User: The target is a JAB domain-containing protein from Clostridia.

Target sequence: MENSLVNQGVNFVEKNMVVENDDRKIKICNSILQIMYKYIQIVRKSCEAGGILIGRENSGNSNLIIEYVTEPMASDKRSRCRFSRKDKGHLEFFKKVYEENSEIYGYIGEWHTHPENIPHYSFIDANNWKKIGEEMKDRNQYHIIVGIQQVGIWEYNADKKKITQICSVDWKGILKENETLF

Starting minibinder: MIDLKGLSPAIRRLVRAFLNASPDERDEAFEALLDFYDDDDDDDDDDDERSRLFFLFLALFRPKRKEQ

A model of the two together, with the target as the first chain:
């Protein structure tokens, strides 16, 4: 059995991702990138992981800050090629964040992993994102797919009902590969 | 403007109770909806009603702007 702490090394996500899209900046905090990095499907047999993205707008402008994610939970359905969020804990976590932070946080979108180096959404992903957009017509949603080499971010434009990739970044560009962090 | 089309009458009633709840009553109304969500004993992993209820919950918790 592999000793994961000794053999994996410790990669720390040092940098936030900052994306400029239209007239706003979207910041994906390094803290949530670190959480998602744990679930990269390096082993071909590993199951997809995922959850929701939770964020807030800055006071005084429309810039978006994504600071919380949920992680896979016991009742979620997971397979090599699918993650289906079922557990009520995702809602409970969101409610807690919302209530503990003066109700400034909201749902941003979904995240999940793919077992490929450079992630791209599937037809199933696109269909799910459309369904989400039909439930939340008053705002765009932002979805993240975590690949082995890259992280991709897609916007679902609620007005145009259109998916656009707004960012792709290599993990190597945001990790401290040669440093052990405590 | 929450769209309740396609939801069962029981779920519609619970959603309306949540929308009409006073601040002191919202936790209880939320738990009632959550019990419905969790207590669904179906064999269909792709239950559209459960999925719609999930996002209805998220839509009901809209972020507020704090003007200070």
């Amino acid at each position: 059995m592999e000793n994961s702490l000794v053999n994996q090394g410790v990669n720390f996500v040092e940098k936030n991702m900052v994306v400029e899209n239209d007239d706003r900046k979207i910041k994906i905090c390094n803290s949530i990138l670190q959480i998602m990095y744990k679930y990269i499907q390096i082993v071909r047999k590993s199951c997809e992981a995922g959850g929701i993205l939770i964020g807030r707008e800055n006071s005084g402008n429309s810039n978006l800050i994504i600071e919380y994610v949920t992680e896979p939970m016991a009742s979620d359905k997971r397979s090599r090629c699918r993650f289906s969020r079922k557990d009520k804990g995702h809602l409970e976590f969101f409610k807690k964040v919302y209530e503990e932070n003066s109700e400034i946080y909201g749902y941003i979108g979904e995240w999940h992993t793919h077992p490929e180096n450079i992630p791209h959404y599937s037809f199933i992903d696109a269909n799910n994102w459309k369904k989400i957009g039909e439930e939340m017509k008053d705002r765009n949603q932002y979805h993240i797919i975590v690949g082995i080499q890259q992280v991709g971010i897609w916007e679902y434009n609620a007005d145009k009902k259109k998916i656009t990739q707004i960012c792709s970044v290599d993990w190597k560009g945001i990790l401290k590969e040669n440093e052990t962090l405590f | 403007m929450i769209d309740l089309k396609g939801l069962s009458p029981a779920i519609r009633r619970l959603v309306r109770a949540f929308l009409n709840a006073s601040p002191d009553e919202r936790d209880e109304a939320f738990e009632a909806l959550l019990d419905f969500y969790d207590d669904d004993d179906d064999d269909d992993d792709d239950d559209d009603e459960r999925s719609r209820l999930f996002f209805l919950f998220l839509a009901l918790f809209r972020p507020k702007r704090k003007e200070q």

Expert: All the structures and outcomes here are computed predictions, not laboratory measurements.

User: Binder Phe55, in helix 3, rests against the target's Tyr107, Ile132 and Glu135. What does F55D do?

Expert: The design is superior by the score and becomes the incumbent, the best so far. Asp55 keeps only the contact with Ile132, while binder Ala59 now reaches Glu135. Removing the ring may let the helix settle closer.

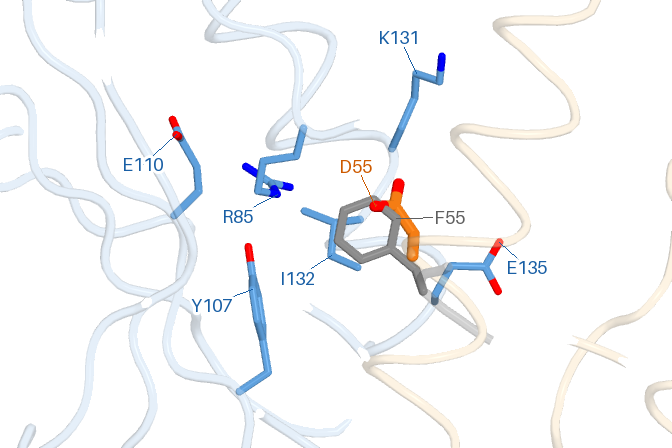
F55D near the target's Arg85, Tyr107, Ile132 and Glu135, with the old side chain gray, the new one orange and target residues blue. Only one of the repeated predictions is pictured each time, with dashes for its possible hydrogen bonds; a bond that most other predictions lack is treated as absent in the text.

User: What about D27S with R62V? Asp27, in helix 2, forms a salt bridge with target Lys95 and lies near the like-charged Glu99. Loop residue Arg62 pairs with target Asp138, sits near Arg139 and hydrogen-bonds through its backbone to Tyr98.

Expert: By the score, this design is inferior, so the incumbent stays. Ser27 only grazes Lys95, and Val62 keeps just the backbone bond. The lost charge pairs may add up, but neither mutation is isolated.

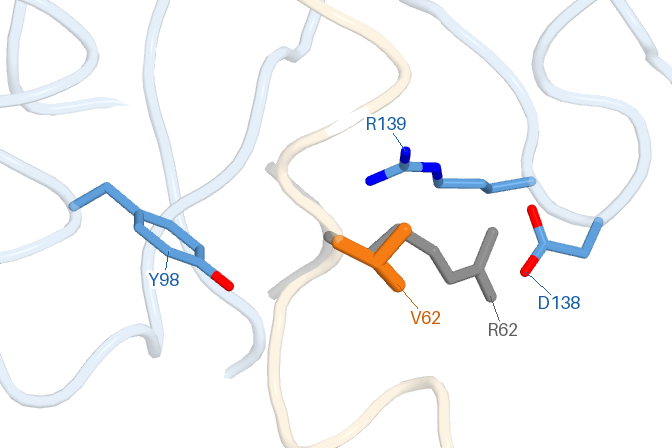
R62V beside the target's Tyr98, Asp138 and Arg139.

User: Leu58 nestles among the target's Leu91, Phe94, Tyr107 and Ile132, and loop residue Pro63 lies against target Gly106. How do L58I and P63L fare?

Expert: They are far inferior by the score and are dropped. The binder has no reliable predicted placement, so there are no new contacts to read. Branching near the helix backbone or losing proline's rigidity could be responsible.

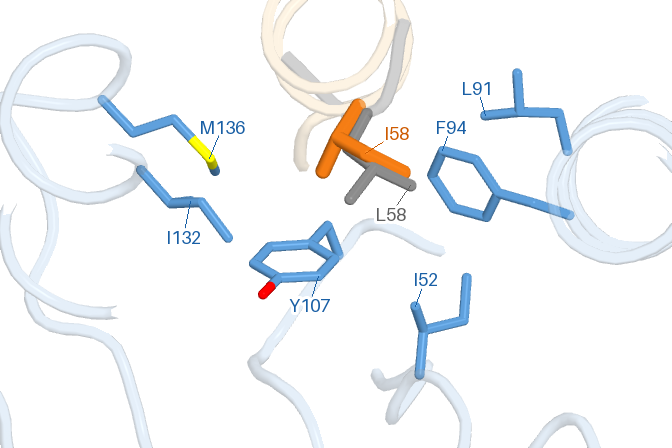
L58I among the target's Leu91, Phe94, Tyr107 and Ile132.

User: And F61L with P63M? Phe61 touches the target's Phe94, Lys95 and Tyr98, and Pro63 meets Gly106.

Expert: This pair is also far inferior by the score, with no dependable binding mode. Replacing Pro63 is common to this design and the previous one, which makes it a suspect.

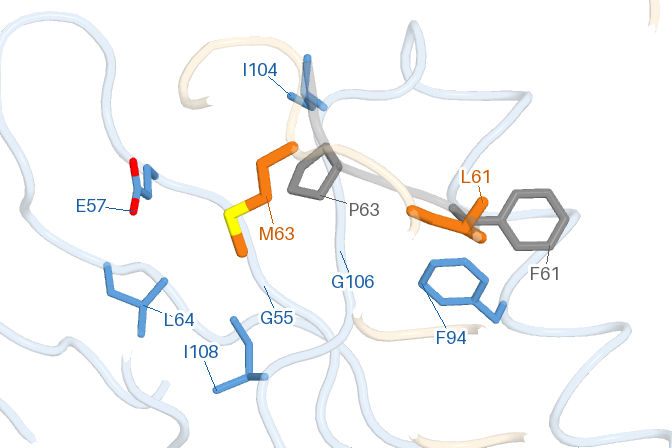
P63M and F61L with the target's Phe94, Ile104 and Gly106.

User: Asp38 forms a salt bridge with target Lys88, as Arg62 does with Asp138. What happens with D38S and R62K?

Expert: The score is about level, and the incumbent stands. Ser38 hardly reaches Lys88, and Lys62 keeps only the backbone bond to Tyr98. Binder Arg65 gains a salt bridge with target Glu57, and Leu58 reaches target Ile52. The two lost bridges seem dispensable, or else are compensated.

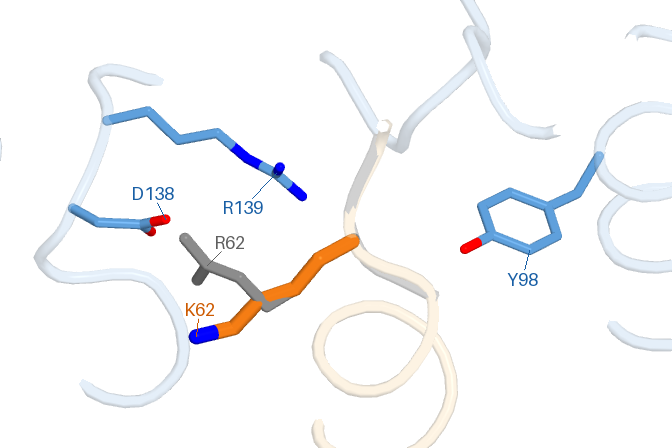
R62K beside the target's Tyr98, Asp138 and Arg139.

User: What does P63L do alone, at that contact with target Gly106?

Expert: It gives a design far inferior by the score, which cannot be docked with confidence. This mutation is therefore enough to explain the earlier result with L58I. Proline restricts the backbone and probably holds the loop in shape against the target.

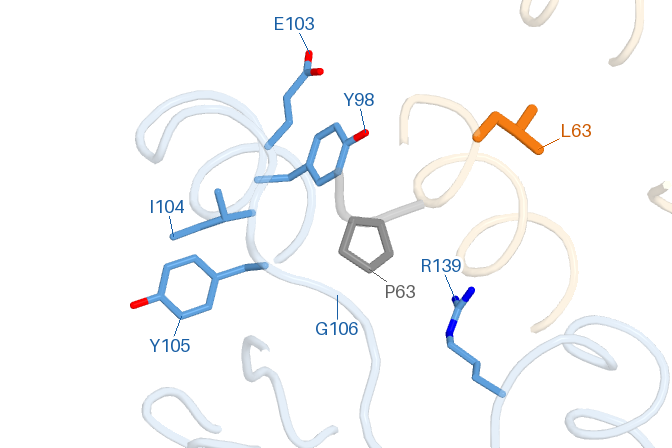
P63L, laid onto the earlier design's pose, near the target's Ile104, Tyr105 and Gly106.

User: Consider L34F, D38Y and P63E. Leu34 contacts the target's Lys88, Leu91 and Glu92, Asp38 pairs with Lys88, and Pro63 touches Gly106.

Expert: The result is far inferior by the score and is set aside, its placement again uncertain. Losing the proline could account for that, so little can be said about the two aromatic rings.

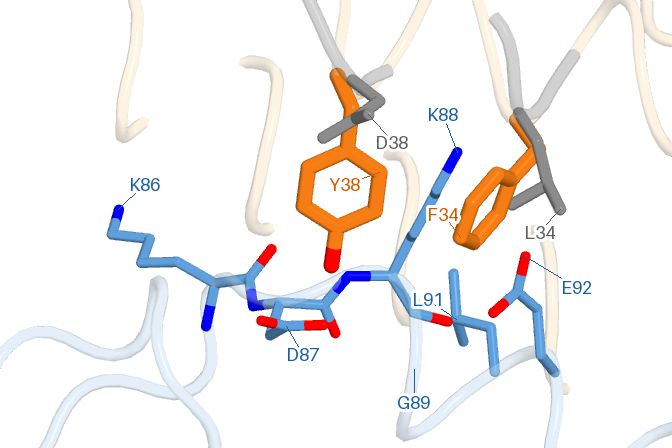
D38Y and L34F, laid onto the earlier design's pose, near the target's Lys88, Leu91 and Glu92.

User: How about D47G and K64Q? Asp47 pairs with target Lys86. Lys64 lies against target Glu103, making a salt bridge and a backbone-to-backbone hydrogen bond.

Expert: The score is essentially unchanged, and so is the incumbent. Gly47 makes no lasting contact, while Gln64 loses the bridge but keeps the backbone bond and the packing. Neither charge appears essential.

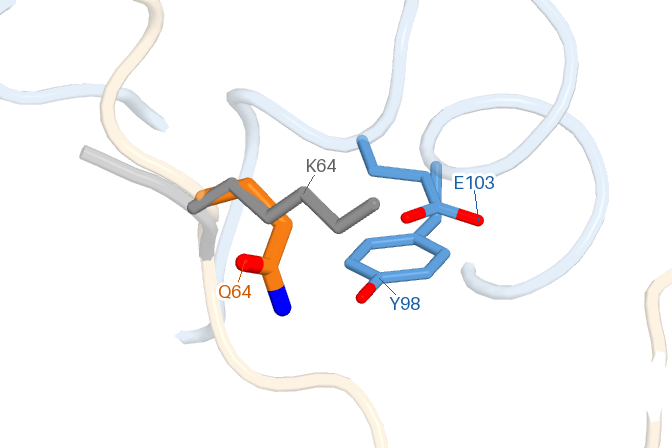
K64Q beside the target's Tyr98 and Glu103.

User: What of L34I, D41R and K64R? Leu34 touches the target's Lys88, Leu91 and Glu92, Asp41 has no steady partner, and Lys64 engages Glu103.

Expert: Superior by the score, this design takes over as incumbent with all three mutations. Ile34 keeps Lys88 and Leu91, Arg41 also lacks a steady partner, and Arg64 holds Glu103 without a salt bridge. Binder Phe30 gains target Glu92, and Pro63 gains Arg139. These small shifts don't clearly explain the improvement.

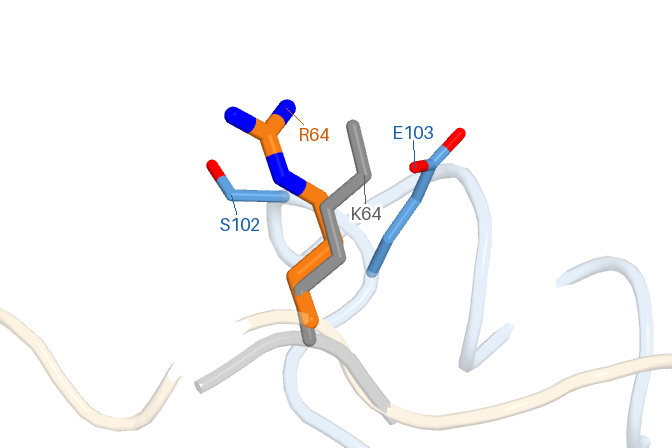
K64R beside the target's Ser102 and Glu103.

User: Ile34 now touches the target's Lys88 and Leu91, and Asp55 touches Ile132. What do I34V and D55W bring?

Expert: A design far inferior by the score, which is not kept. Val34 loses Leu91. Trp55 reaches Ile132 and Glu135, but binder Leu58 loses Ile132 and Ala59 loses Glu135. As with the original phenylalanine, a ring at 55 may hold the helix away, though the shorter valine could also contribute.

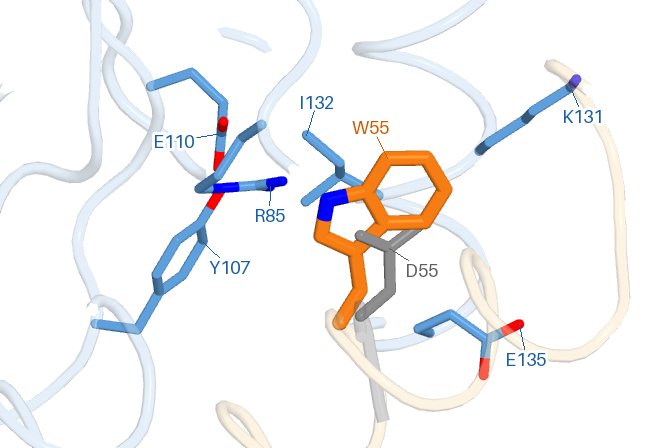
D55W near the target's Arg85, Tyr107, Ile132 and Glu135.

User: In the incumbent, Arg26 forms a salt bridge with target Glu103. How does R26Y do?

Expert: By the score it is far inferior, with no trustworthy placement, so Arg26 stays. Tyrosine cannot supply a positive charge beside this acidic patch, although one lost bridge may not explain so large a drop.

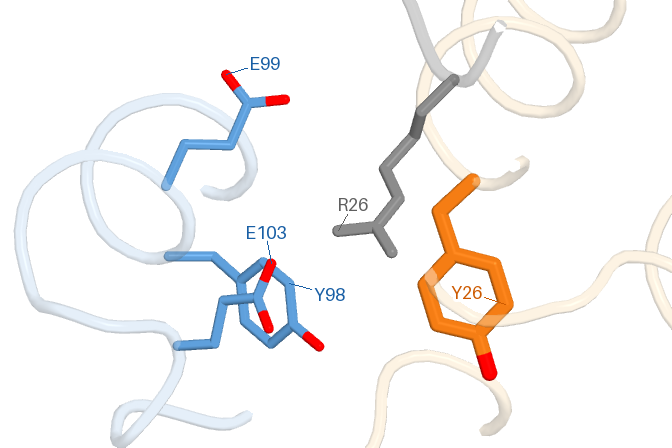
R26Y near the target's Tyr98, Glu99 and Glu103.

User: And A59E with R64N? Ala59 sits against the target's Glu135 and Met136, and Arg64 against Glu103.

Expert: These are far inferior by the score and are discarded. Asn64 preserves the Glu103 contacts, but Glu59 finds no steady partner. The binder shifts, with Ile34 leaving target Leu91 and Tyr37 losing its hydrogen bond to the backbone of target Lys86. A larger, negative side chain beside Glu135 is the likelier cause.

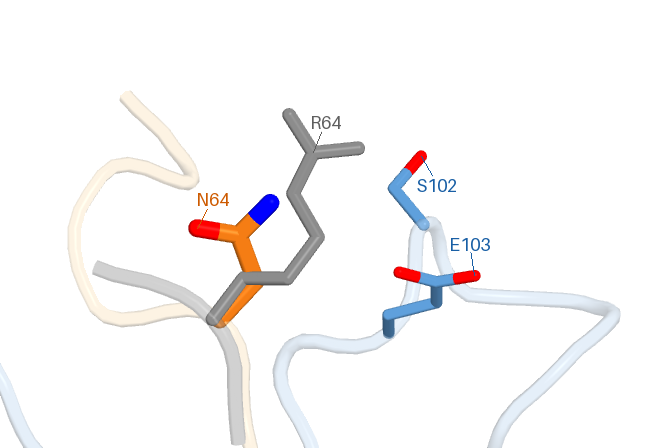
R64N beside the target's Ser102 and Glu103.

User: Ser51 has no steady target contact, and Phe57 leans on target Leu91. What about S51D and F57L?

Expert: The pair is superior by the score, making a new incumbent. Asp51 forms a salt bridge with target Lys86, and Leu57 still meets Leu91. The added charge pair plausibly helps, but the credit cannot be divided.

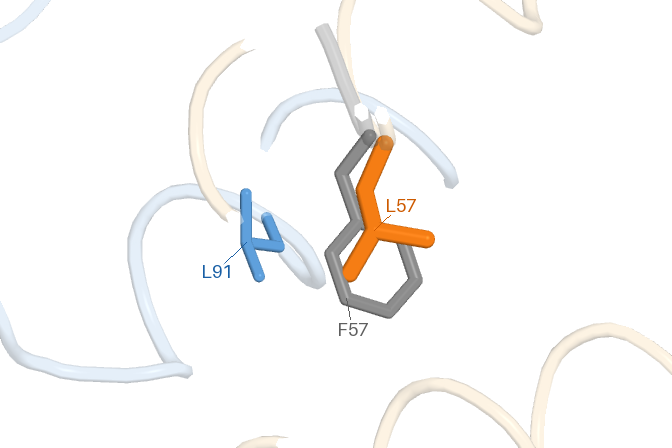
F57L beside the target's Leu91.

User: How do L56V and F61L fare? Leu56 only brushes target Glu135, while Phe61 contacts Phe94, Lys95 and Tyr98.

Expert: By the score they are superior, and both pass into the incumbent. Val56 sits against Glu135, Leu61 keeps the ring's partners, and binder Glu31 gains a salt bridge with Lys95. Smaller side chains may allow a closer fit. This also points to P63M as the trouble in the earlier design containing F61L.

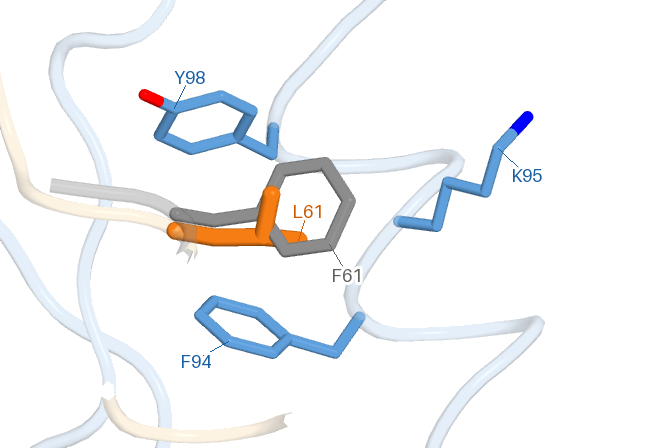
F61L against the target's Phe94, Lys95 and Tyr98.

User: Asp51 pairs with target Lys86. What does D51Y do?

Expert: That mutation is inferior by the score, so Asp51 remains. Tyr51 merely skims the target's Ser84 and Lys86. As the only change, it supports the value of a negative charge here.

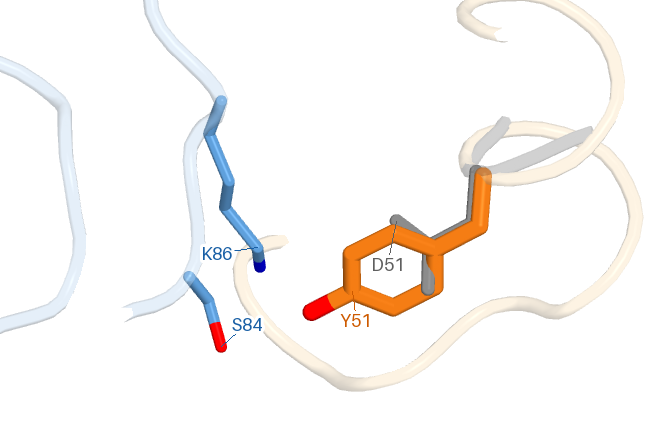
D51Y near the target's Ser84 and Lys86.

User: What about D27S, V56L and L58F? Asp27 pairs with target Lys95 near Glu99, Val56 touches Glu135, and Leu58 contacts Leu91, Phe94, Tyr107 and Ile132.

Expert: The score barely moves, and the incumbent holds. Ser27 hydrogen-bonds to Lys95 and Glu99, and Leu56 scarcely reaches Glu135. Phe58 gains the target's Ile52 and His90 but loses Ile132. The pocket seems to accept a ring, though gains and losses may cancel.

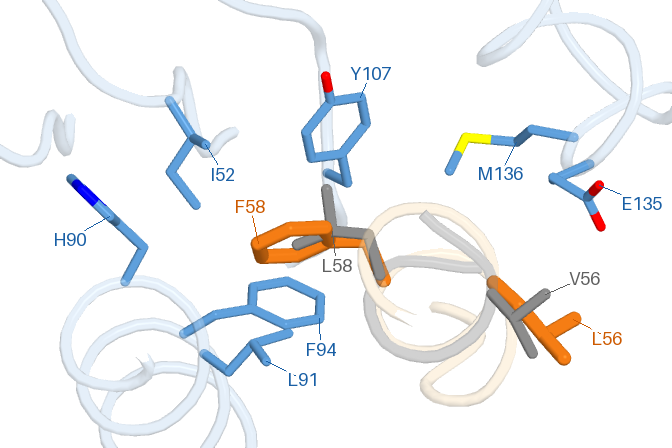
L58F and V56L with the target's Ile52, His90, Leu91, Phe94, Tyr107 and Glu135.

User: Which design is best overall?

Expert: The one carrying L34I, D41R, S51D, F55D, L56V, F57L, F61L and K64R. It is far superior to the start by the score, and its predicted interface is confident.

Final sequence: MIDLKGLSPAIRRLVRAFLNASPDERDEAFEALIDFYDDDRDDDDDDDERDRLFDVLLALLRPRRKEQ

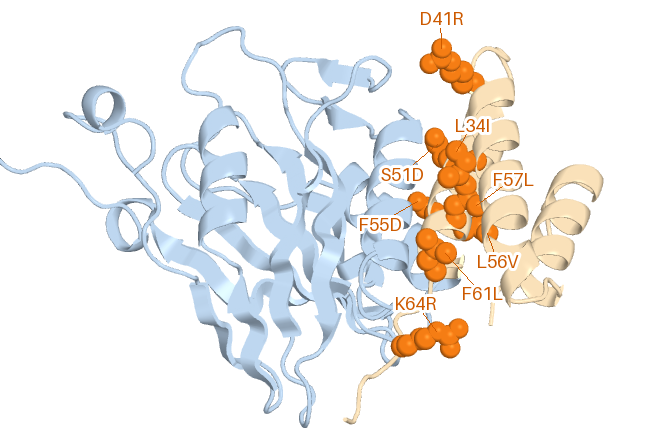
The whole final complex, with the target pale blue, the binder pale orange and side chains that differ from the start as orange spheres.

User: What does this target want from a binder?

Expert: The predictions favor a nonpolar core, with binder Ile34, Tyr37, Phe54, Leu57 and Leu58 around target Leu91, and Leu58 and Leu61 against Phe94. Leucine suffices at 57 and 61. Facing the target's Ile132 and Glu135, they favor compact side chains: Asp55, Val56 and Ala59.

Around that core, they favor acidic residues opposite the target's positive charges. Asp51 pairs with Lys86, which has the most direct support, and in the final model Asp55 pairs with Arg85 and Glu31 with Lys95. They also favor keeping Arg26, and Pro63 in a loop whose backbone bonds to target Tyr98 and Glu103. The charges at binder positions 38, 47 and 64 look more negotiable.

The predictions argue most clearly against replacing Pro63 or putting tyrosine at 26 or 51, and more tentatively against a bulky ring at 55 or glutamate at 59.